Predicted effects of substitutions in a minibinder against ribosomal protein L30

The target was 50S ribosomal protein L30 from Sulfodiicoccus acidiphilus: MNVELLGVVRIRGVAGTPWKIQLALSELRLHRTFNATFVGSTPAVKGLLKVVEPYVTWGELDEEVFRQMVSKSLARQLSKEELEKVLTNIREGKVEGDASGLVKLPVRLHPPSGGFKGKISRPYKARGEFGYRGKAINELLIRMM

The starting binder had 69 residues: DEFEALRELFRELRNFIRESELNDEQTEEAYKRFFDILERFEKNGDEFSMEELRREVKEMFEEFEKEHQ

Structure prediction before any mutation:
Amino acid sequence: MNVELLGVVRIRGVAGTPWKIQLALSELRLHRTFNATFVGSTPAVKGLLKVVEPYVTWGELDEEVFRQMVSKSLARQLSKEELEKVLTNIREGKVEGDASGLVKLPVRLHPPSGGFKGKISRPYKARGEFGYRGKAINELLIRMM
Amino acid sequence: DEFEALRELFRELRNFIRESELNDEQTEEAYKRFFDILERFEKNGDEFSMEELRREVKEMFEEFEKEHQ
């Protein structure tokens, strides 16, 4: 059963981050602000996202946005078959593509053009920026590429 | 190399969650117990070795299995 593909981006910096949170972010390969990754929405990943929630925002990736992000992280040009293998590994809940050697995570993004629309210290659901934002993640990622 | 040992323990937790096929609620509890152990390790570092930390994490996995499987 394929799990939903999520894009996750770190929006708060290293300074002042509690060590337990930094440990959890490191498991997602989110070492610095505006690092991004792709993950499958497994229980382990959903639990991990709850632990780091104030430091990240995430949601379901559109295929077009996913392909753009993968293009920024490829070690080399991939065939369609190789790309499907990368997708499968990510959907199985692996947090990094380097297990296959084909994708280099994290993807290093820029601050969003036009800036953040809400406070990064508040949840997306409360007119802020952090946490789950559903498909709205795609608009944000496009502005960060 | 304390940070790498902690990362290894974190991976063991994630493997446990996957291999035990925990649901969302069980997973949330597993993370909570893991971080409670880490918090005690931080607060009692003079009395709490890495070997003891590994043991407590393994015992937590065993205890969790008894309660839920």

The site was a mostly helical surface, with target W19, K20, L23, A24 and E27 along one stretch and P43, A44, K46, G47, L48, K50 and V51 along another. The binder met it with its first two helices. All structures and changes in binding described here were computed, and none was measured. Each step was compared with the reference, meaning the best design up to that point.

Step 1 combined L38→I and E39→H in binder helix 2, and by the model the result was less likely to bind. L38 had rested against target W19, and E39 had formed a salt bridge with target K20. The variant could not be placed reliably. Either the altered branching or the lost negative charge might have been responsible.

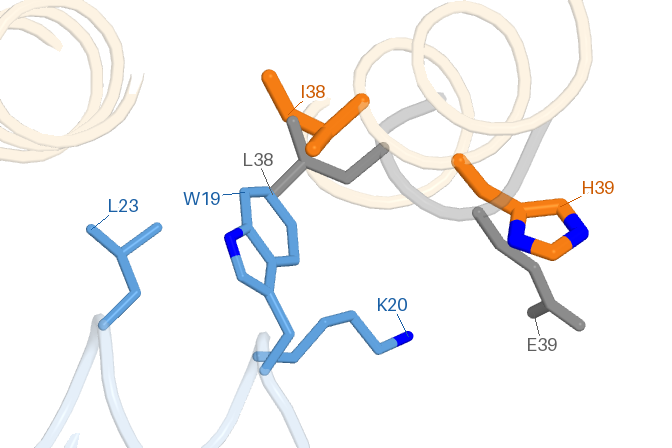
L38→I and E39→H near target W19, K20 and L23, with old side chains in gray, new ones in orange and target residues in blue. Each close-up shows one of several predicted models, with close polar atoms joined by dashes; some don't hold up in repeat predictions, and the text doesn't count them.

Step 2, F35→E, also lowered the predicted likelihood of binding. The helix 2 phenylalanine had lain against target K20 and V51, and with glutamate the model found no convincing arrangement. Despite the nearby lysine, this spot probably needed a nonpolar surface more than a charge.

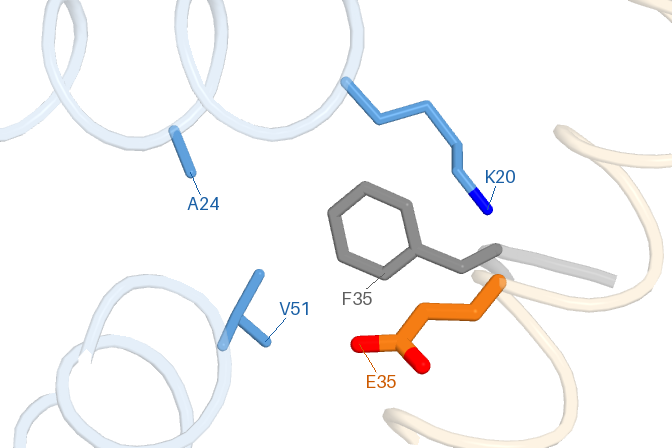
F35→E with target K20, A24 and V51.

Step 3 made D24→E, E28→L and L38→Q, all in helix 2, and the design was about as likely to bind, by the model. Binder 24 swapped its salt bridge from target K46 to K50, perhaps compensating for L28, which could no longer pair with K50. Q38 still touched target W19, so leucine was not indispensable there. The reference stayed.

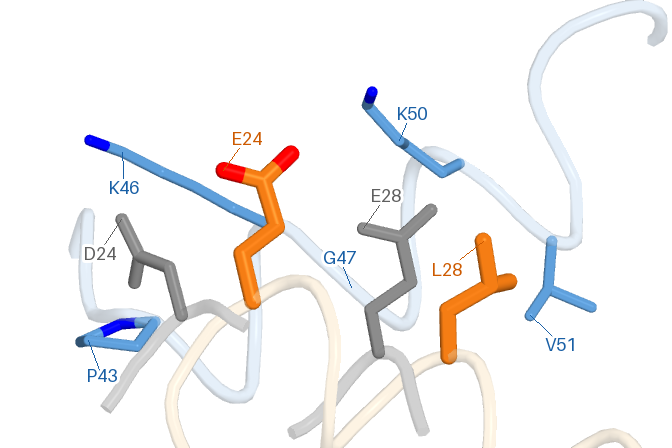
D24→E and E28→L with target P43, K46, G47, K50 and V51.

In step 4, F3→V left the modelled chance of binding essentially unchanged and was not kept. The phenylalanine, near the start of helix 1, had reached target L23, while valine made no lasting contact. That interaction seemed to contribute little.

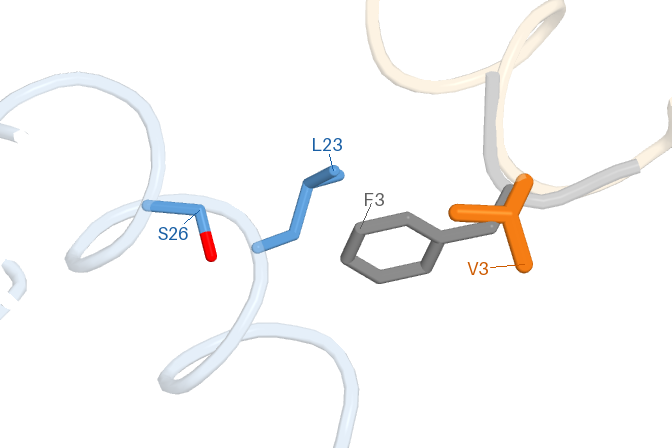
F3→V with target L23 and S26.

With I17→E, Y31→E and F35→M in step 5, the model judged binding less likely. I17 in helix 1 had touched target A44. Y31 in helix 2 had covered target A44, G47, L48 and V51 and hydrogen-bonded to the A44 backbone. No dependable complex emerged. Putting two carboxylates against a nonpolar patch was a plausible cause, though the loss of the F35 ring could also have mattered.

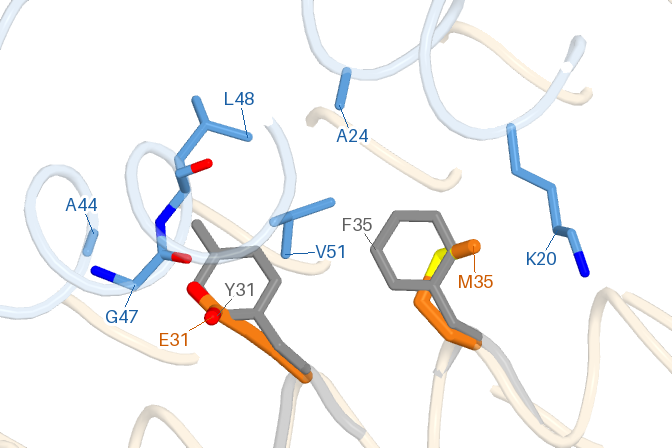
Y31→E and F35→M, laid onto the earlier design's pose, with target K20, A24, A44, G47, L48 and V51.

Step 6 was E42→M, which made the design far more likely to bind, by the model, and became the reference. The helix 2 glutamate had hydrogen-bonded to target W19 and paired with K20. Methionine gave up both bonds and simply lay against W19. A flexible nonpolar chain probably suited the indole better, since a carboxylate pays heavily for shedding water. Elsewhere, binder R7 gained a hydrogen bond to target S26, Y31 gained one to the L48 backbone, and F3 reached Q22.

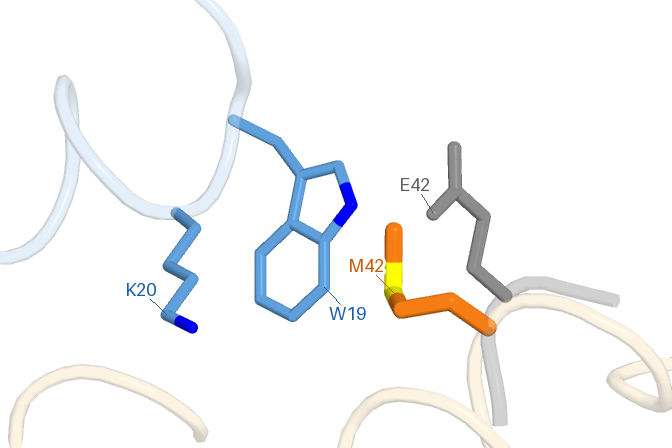
E42→M with target W19 and K20.

After D24→W and L38→I in step 7, predicted binding was far less likely. D24 had paired with target K46 and L38 had touched W19, but the variant's position was too uncertain to read new contacts. Both designs containing I38 had now behaved this way. A beta-branched residue may have fitted the helix poorly, although it was never tested alone.

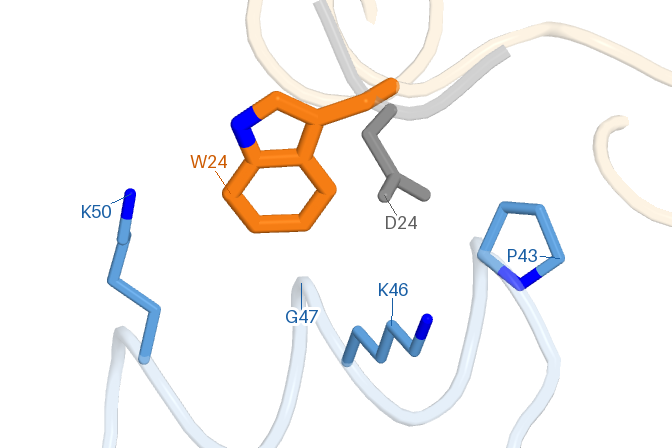
D24→W with target P43, K46, G47 and K50.

Step 8 paired F10→A with L22→V, and the model rated the design much less likely to bind. F10 in helix 1 had spanned target L23, A24, E27 and L48, whereas alanine only grazed E27. Binder 22, in a loop, brushed target P43 both before and after. The space left by the missing ring was therefore the likelier explanation.

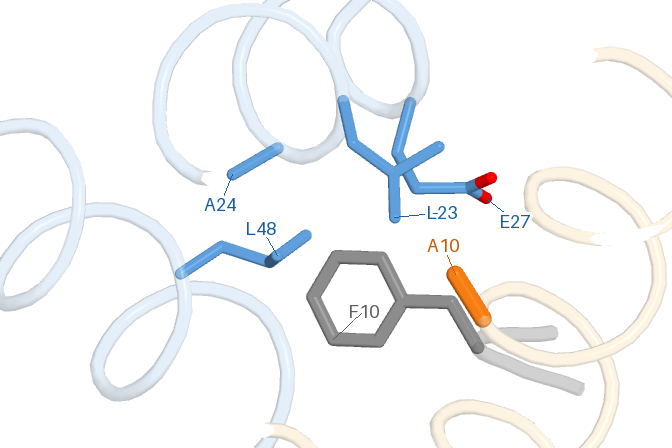
F10→A with target L23, A24, E27 and L48.

R7→H and D24→E, in step 9, gave a design less likely to bind, by the model. In helix 1, H7 still touched target L23 and S26, but its hydrogen bond went to E27 in place of S26. E24 lost the K46 salt bridge and, unlike in step 3, formed none with K50. Either shift could have been costly.

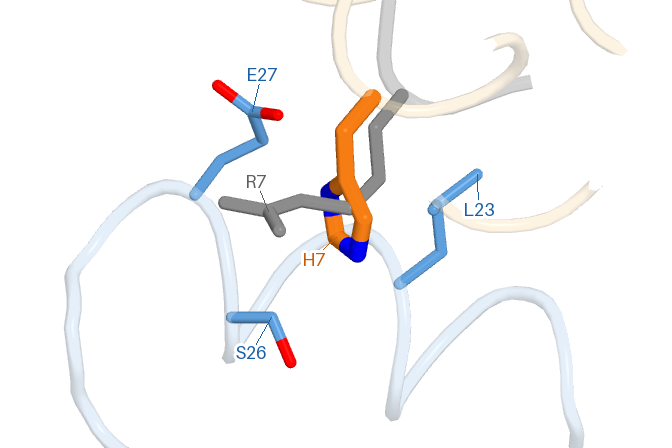
R7→H with target L23, S26 and E27.

Step 10 introduced R7→K, D24→V and Y31→M, and the computed likelihood of binding fell sharply. K7 lacked the bond to target S26, and V24 traded the K46 salt bridge for contact with P43. M31 retained target G47 and L48 but lost V51 and the backbone hydrogen bonds. With so much altered, no single substitution could be blamed.

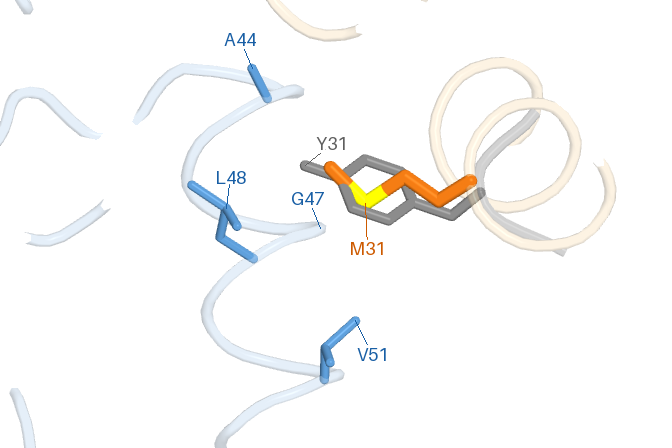
Y31→M with target A44, G47, L48 and V51.

In step 11, L6→I with D24→Q made binding far less likely in the model. I6 in helix 1 touched target L23 as leucine had, but neighboring R7 lost its contacts with L23 and S26. Neutral Q24 only skimmed target P43, K46 and G47. The missing salt bridge, a disturbance in helix 1, or both might have explained it.

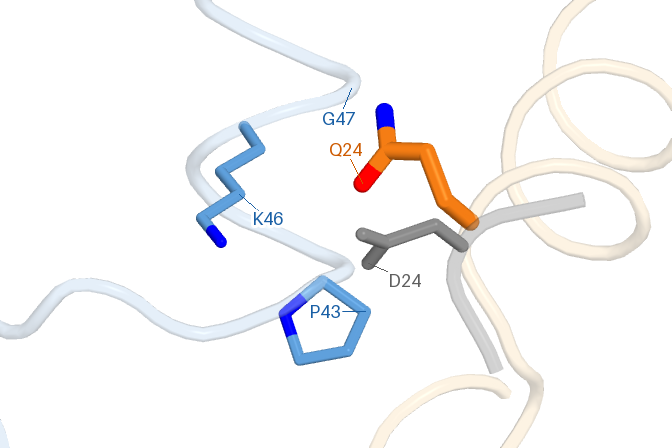
D24→Q with target P43, K46 and G47.

Step 12 tested R7→W alone, and by the model it was much less likely to bind. Tryptophan stayed against target L23 and S26 without the hydrogen bond. On the other helix, binder Y31 lost target V51 and its bond to the L48 backbone, suggesting that the bulky ring had changed how the binder sat.

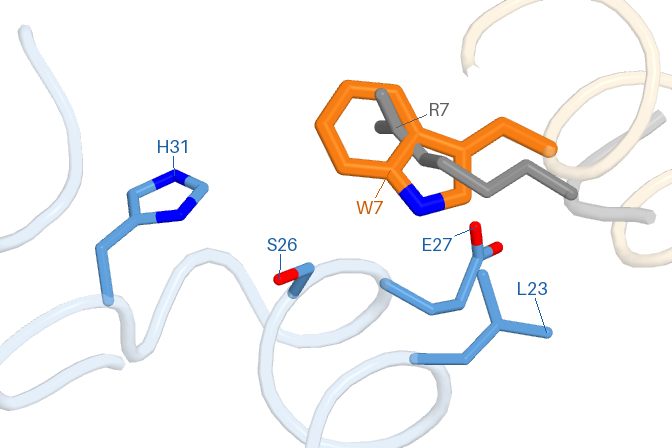
R7→W with target L23, S26, E27 and H31.

For step 13, T27→H, Y31→L and E39→K, the prediction was again that binding was far less likely. These helix 2 residues had contacted target P43, the patch around L48, and W19, respectively. The model could not settle on a binding mode. A larger residue beside the proline, a missing aromatic ring and a reversed charge were all possible causes.

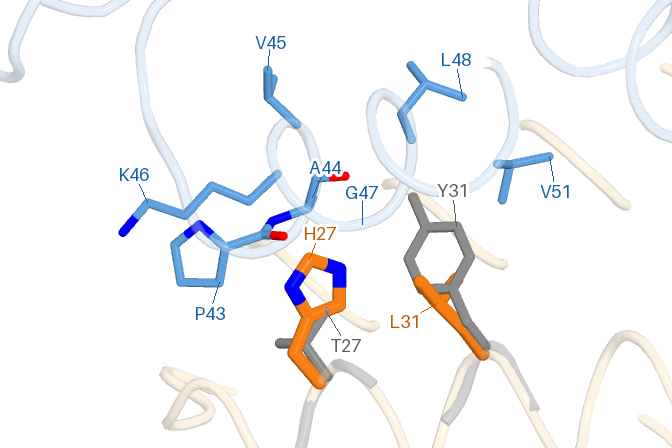
Y31→L and T27→H, laid onto the earlier design's pose, with target P43, A44, V45, K46, G47, L48 and V51.

Step 14, F10→Y, left the design far less likely to bind, by the model. Phenylalanine had nestled among target L23, A24, E27 and L48, and one added hydroxyl was enough to make the placement unreliable. The pocket probably had no room or suitable partner for that polar group.

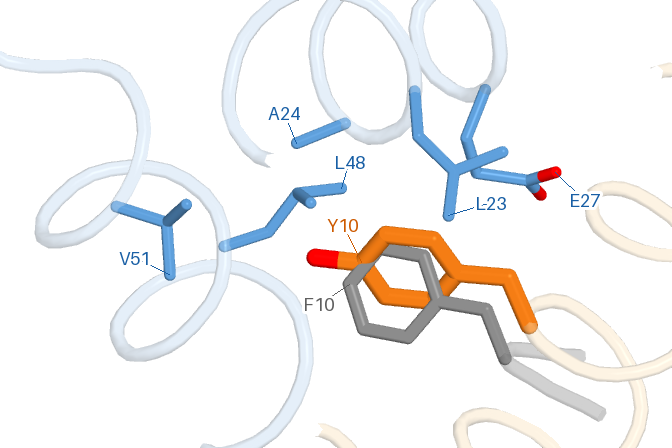
F10→Y with target L23, A24, E27 and L48.

Step 15 isolated E39→K, and the modelled chance of binding dropped steeply. Glutamate had lain against target W19, which lysine scarcely reached, and binder Y31 lost contact with V51. Repulsion from nearby target K20 was a reasonable explanation. This substitution may also have accounted for much of step 13.

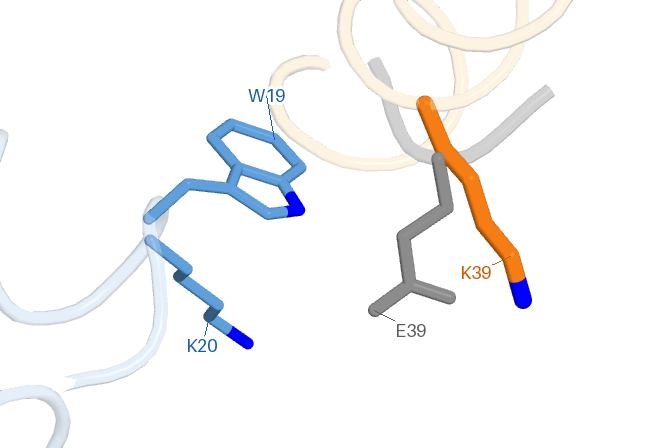
E39→K with target W19 and K20.

Step 16 combined Y31→F and E63→Q, giving a design more likely to bind, by the model, and a new reference. F31 kept contact with target G47, L48 and V51 without tyrosine's backbone hydrogen bonds, so those bonds appeared dispensable. Binder 63, in helix 3, had no persistent target contact in either form. A wholly nonpolar ring was the more natural explanation, but the two substitutions were not separated.

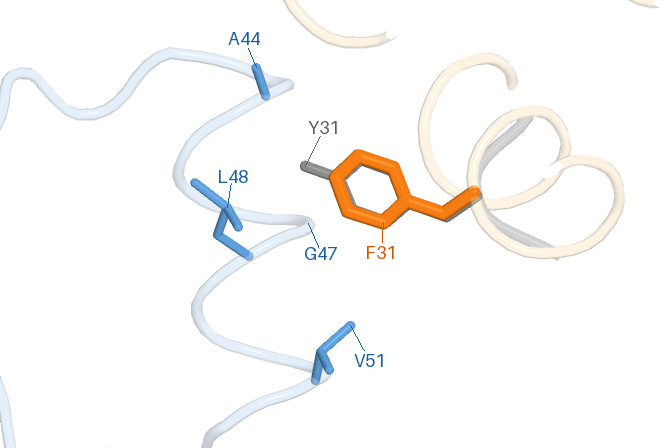
Y31→F with target A44, G47, L48 and V51.

With E28→N in step 17, the model found binding neither more nor less likely, and the reference stood. The salt bridge to target K50 became a hydrogen bond, so a full charge seemed unnecessary there.

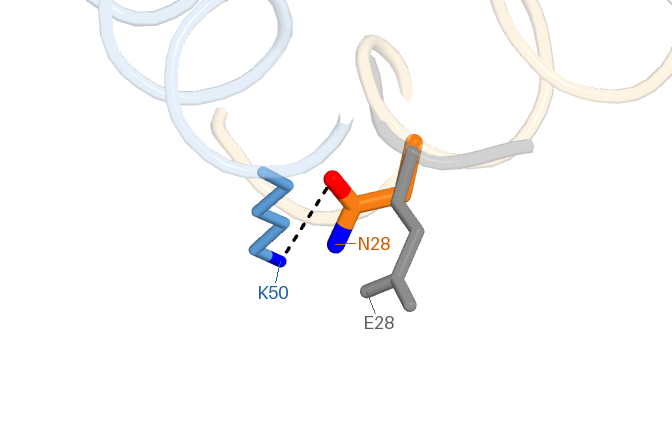
E28→N with target K50.

Step 18 brought together R7→K, R14→L and E28→N. By the model this design was far more likely to bind, and all three were carried forward. In helix 1, L14 gave up arginine's salt bridge with target E27 and lay against E27 and L48. K7 kept target L23 but lost the S26 bond, while N28 hydrogen-bonded to K50. Since E28→N alone had changed little, better nonpolar packing by L14 beside binder F10 was a plausible source of the gain, though it was not isolated.

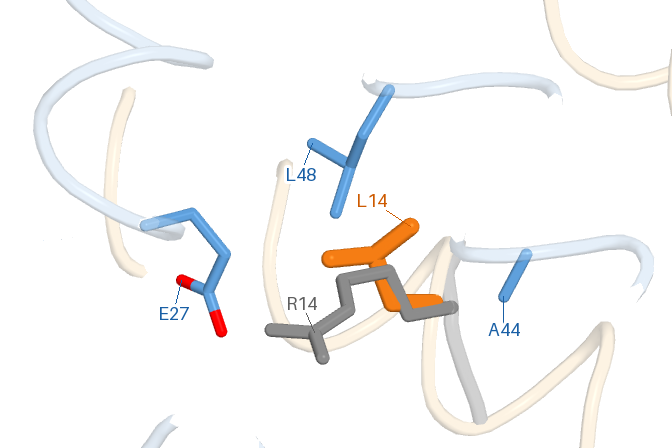
R14→L with target E27, A44 and L48.

Step 19 made K7→R, R11→W and N28→D, which left the design about equally likely to bind in the model and did not replace the reference. R7 recovered the bond to target S26, and D28 formed a salt bridge with K50. In helix 1, W11 lost arginine's salt bridge with target E27 and made only glancing contact. These changes may have offset one another, or each may have mattered little.

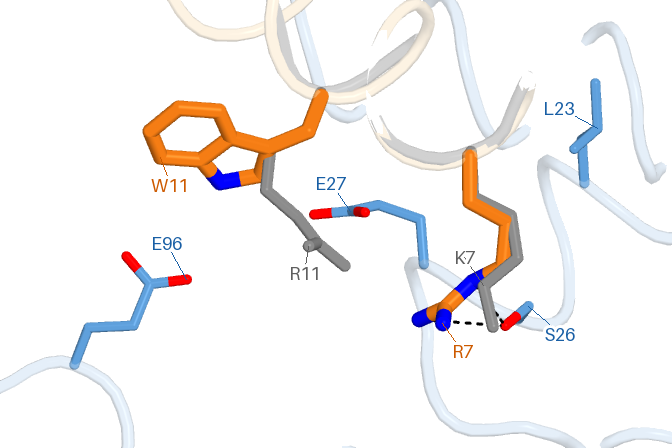
K7→R and R11→W with target L23, S26, E27 and E96.

The best design overall came from step 18. It carried R7→K, R14→L, E28→N, Y31→F, E42→M and E63→Q, had a confidently modelled interface, and was predicted to be far more likely to bind than the starting design.

Its sequence was: DEFEALKELFRELLNFIRESELNDEQTNEAFKRFFDILERFMKNGDEFSMEELRREVKEMFEQFEKEHQ

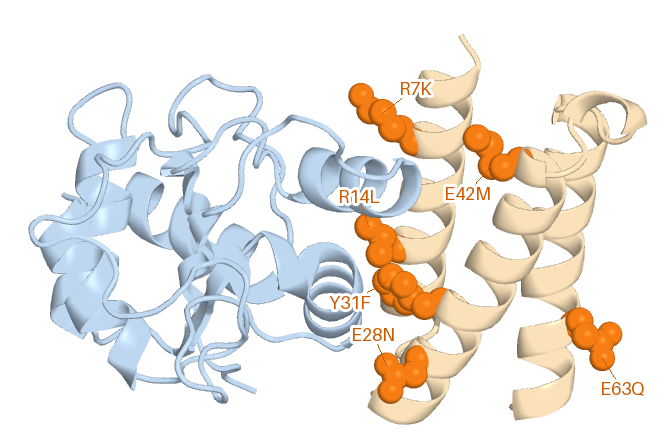
The final complex, with the target in pale blue, the binder in pale orange and side chains that differ from the start as orange spheres.

For this target, the predictions favored a largely nonpolar interface. It was carried by binder F10 among target L23, A24, E27 and L48, F31 over G47, L48 and V51, and F35 and M42 at W19, with M42 the clearest single improvement. L14 beside target L48 also belonged to the favored design, although its support, like that for F31, came from combined substitutions.

Around that core, the predictions favored glutamate over lysine at binder 39 near target K20, and lysine or arginine at 7. Keeping D24 opposite target K46 looked prudent, though it was never varied alone, while positions 3 and 28 seemed tolerant. The clearest things to avoid were tyrosine at 10, glutamate at 35, tryptophan at 7 and lysine at 39. With less certainty, the predictions also argued against alanine at 10, isoleucine at 38 and nonaromatic residues at 31.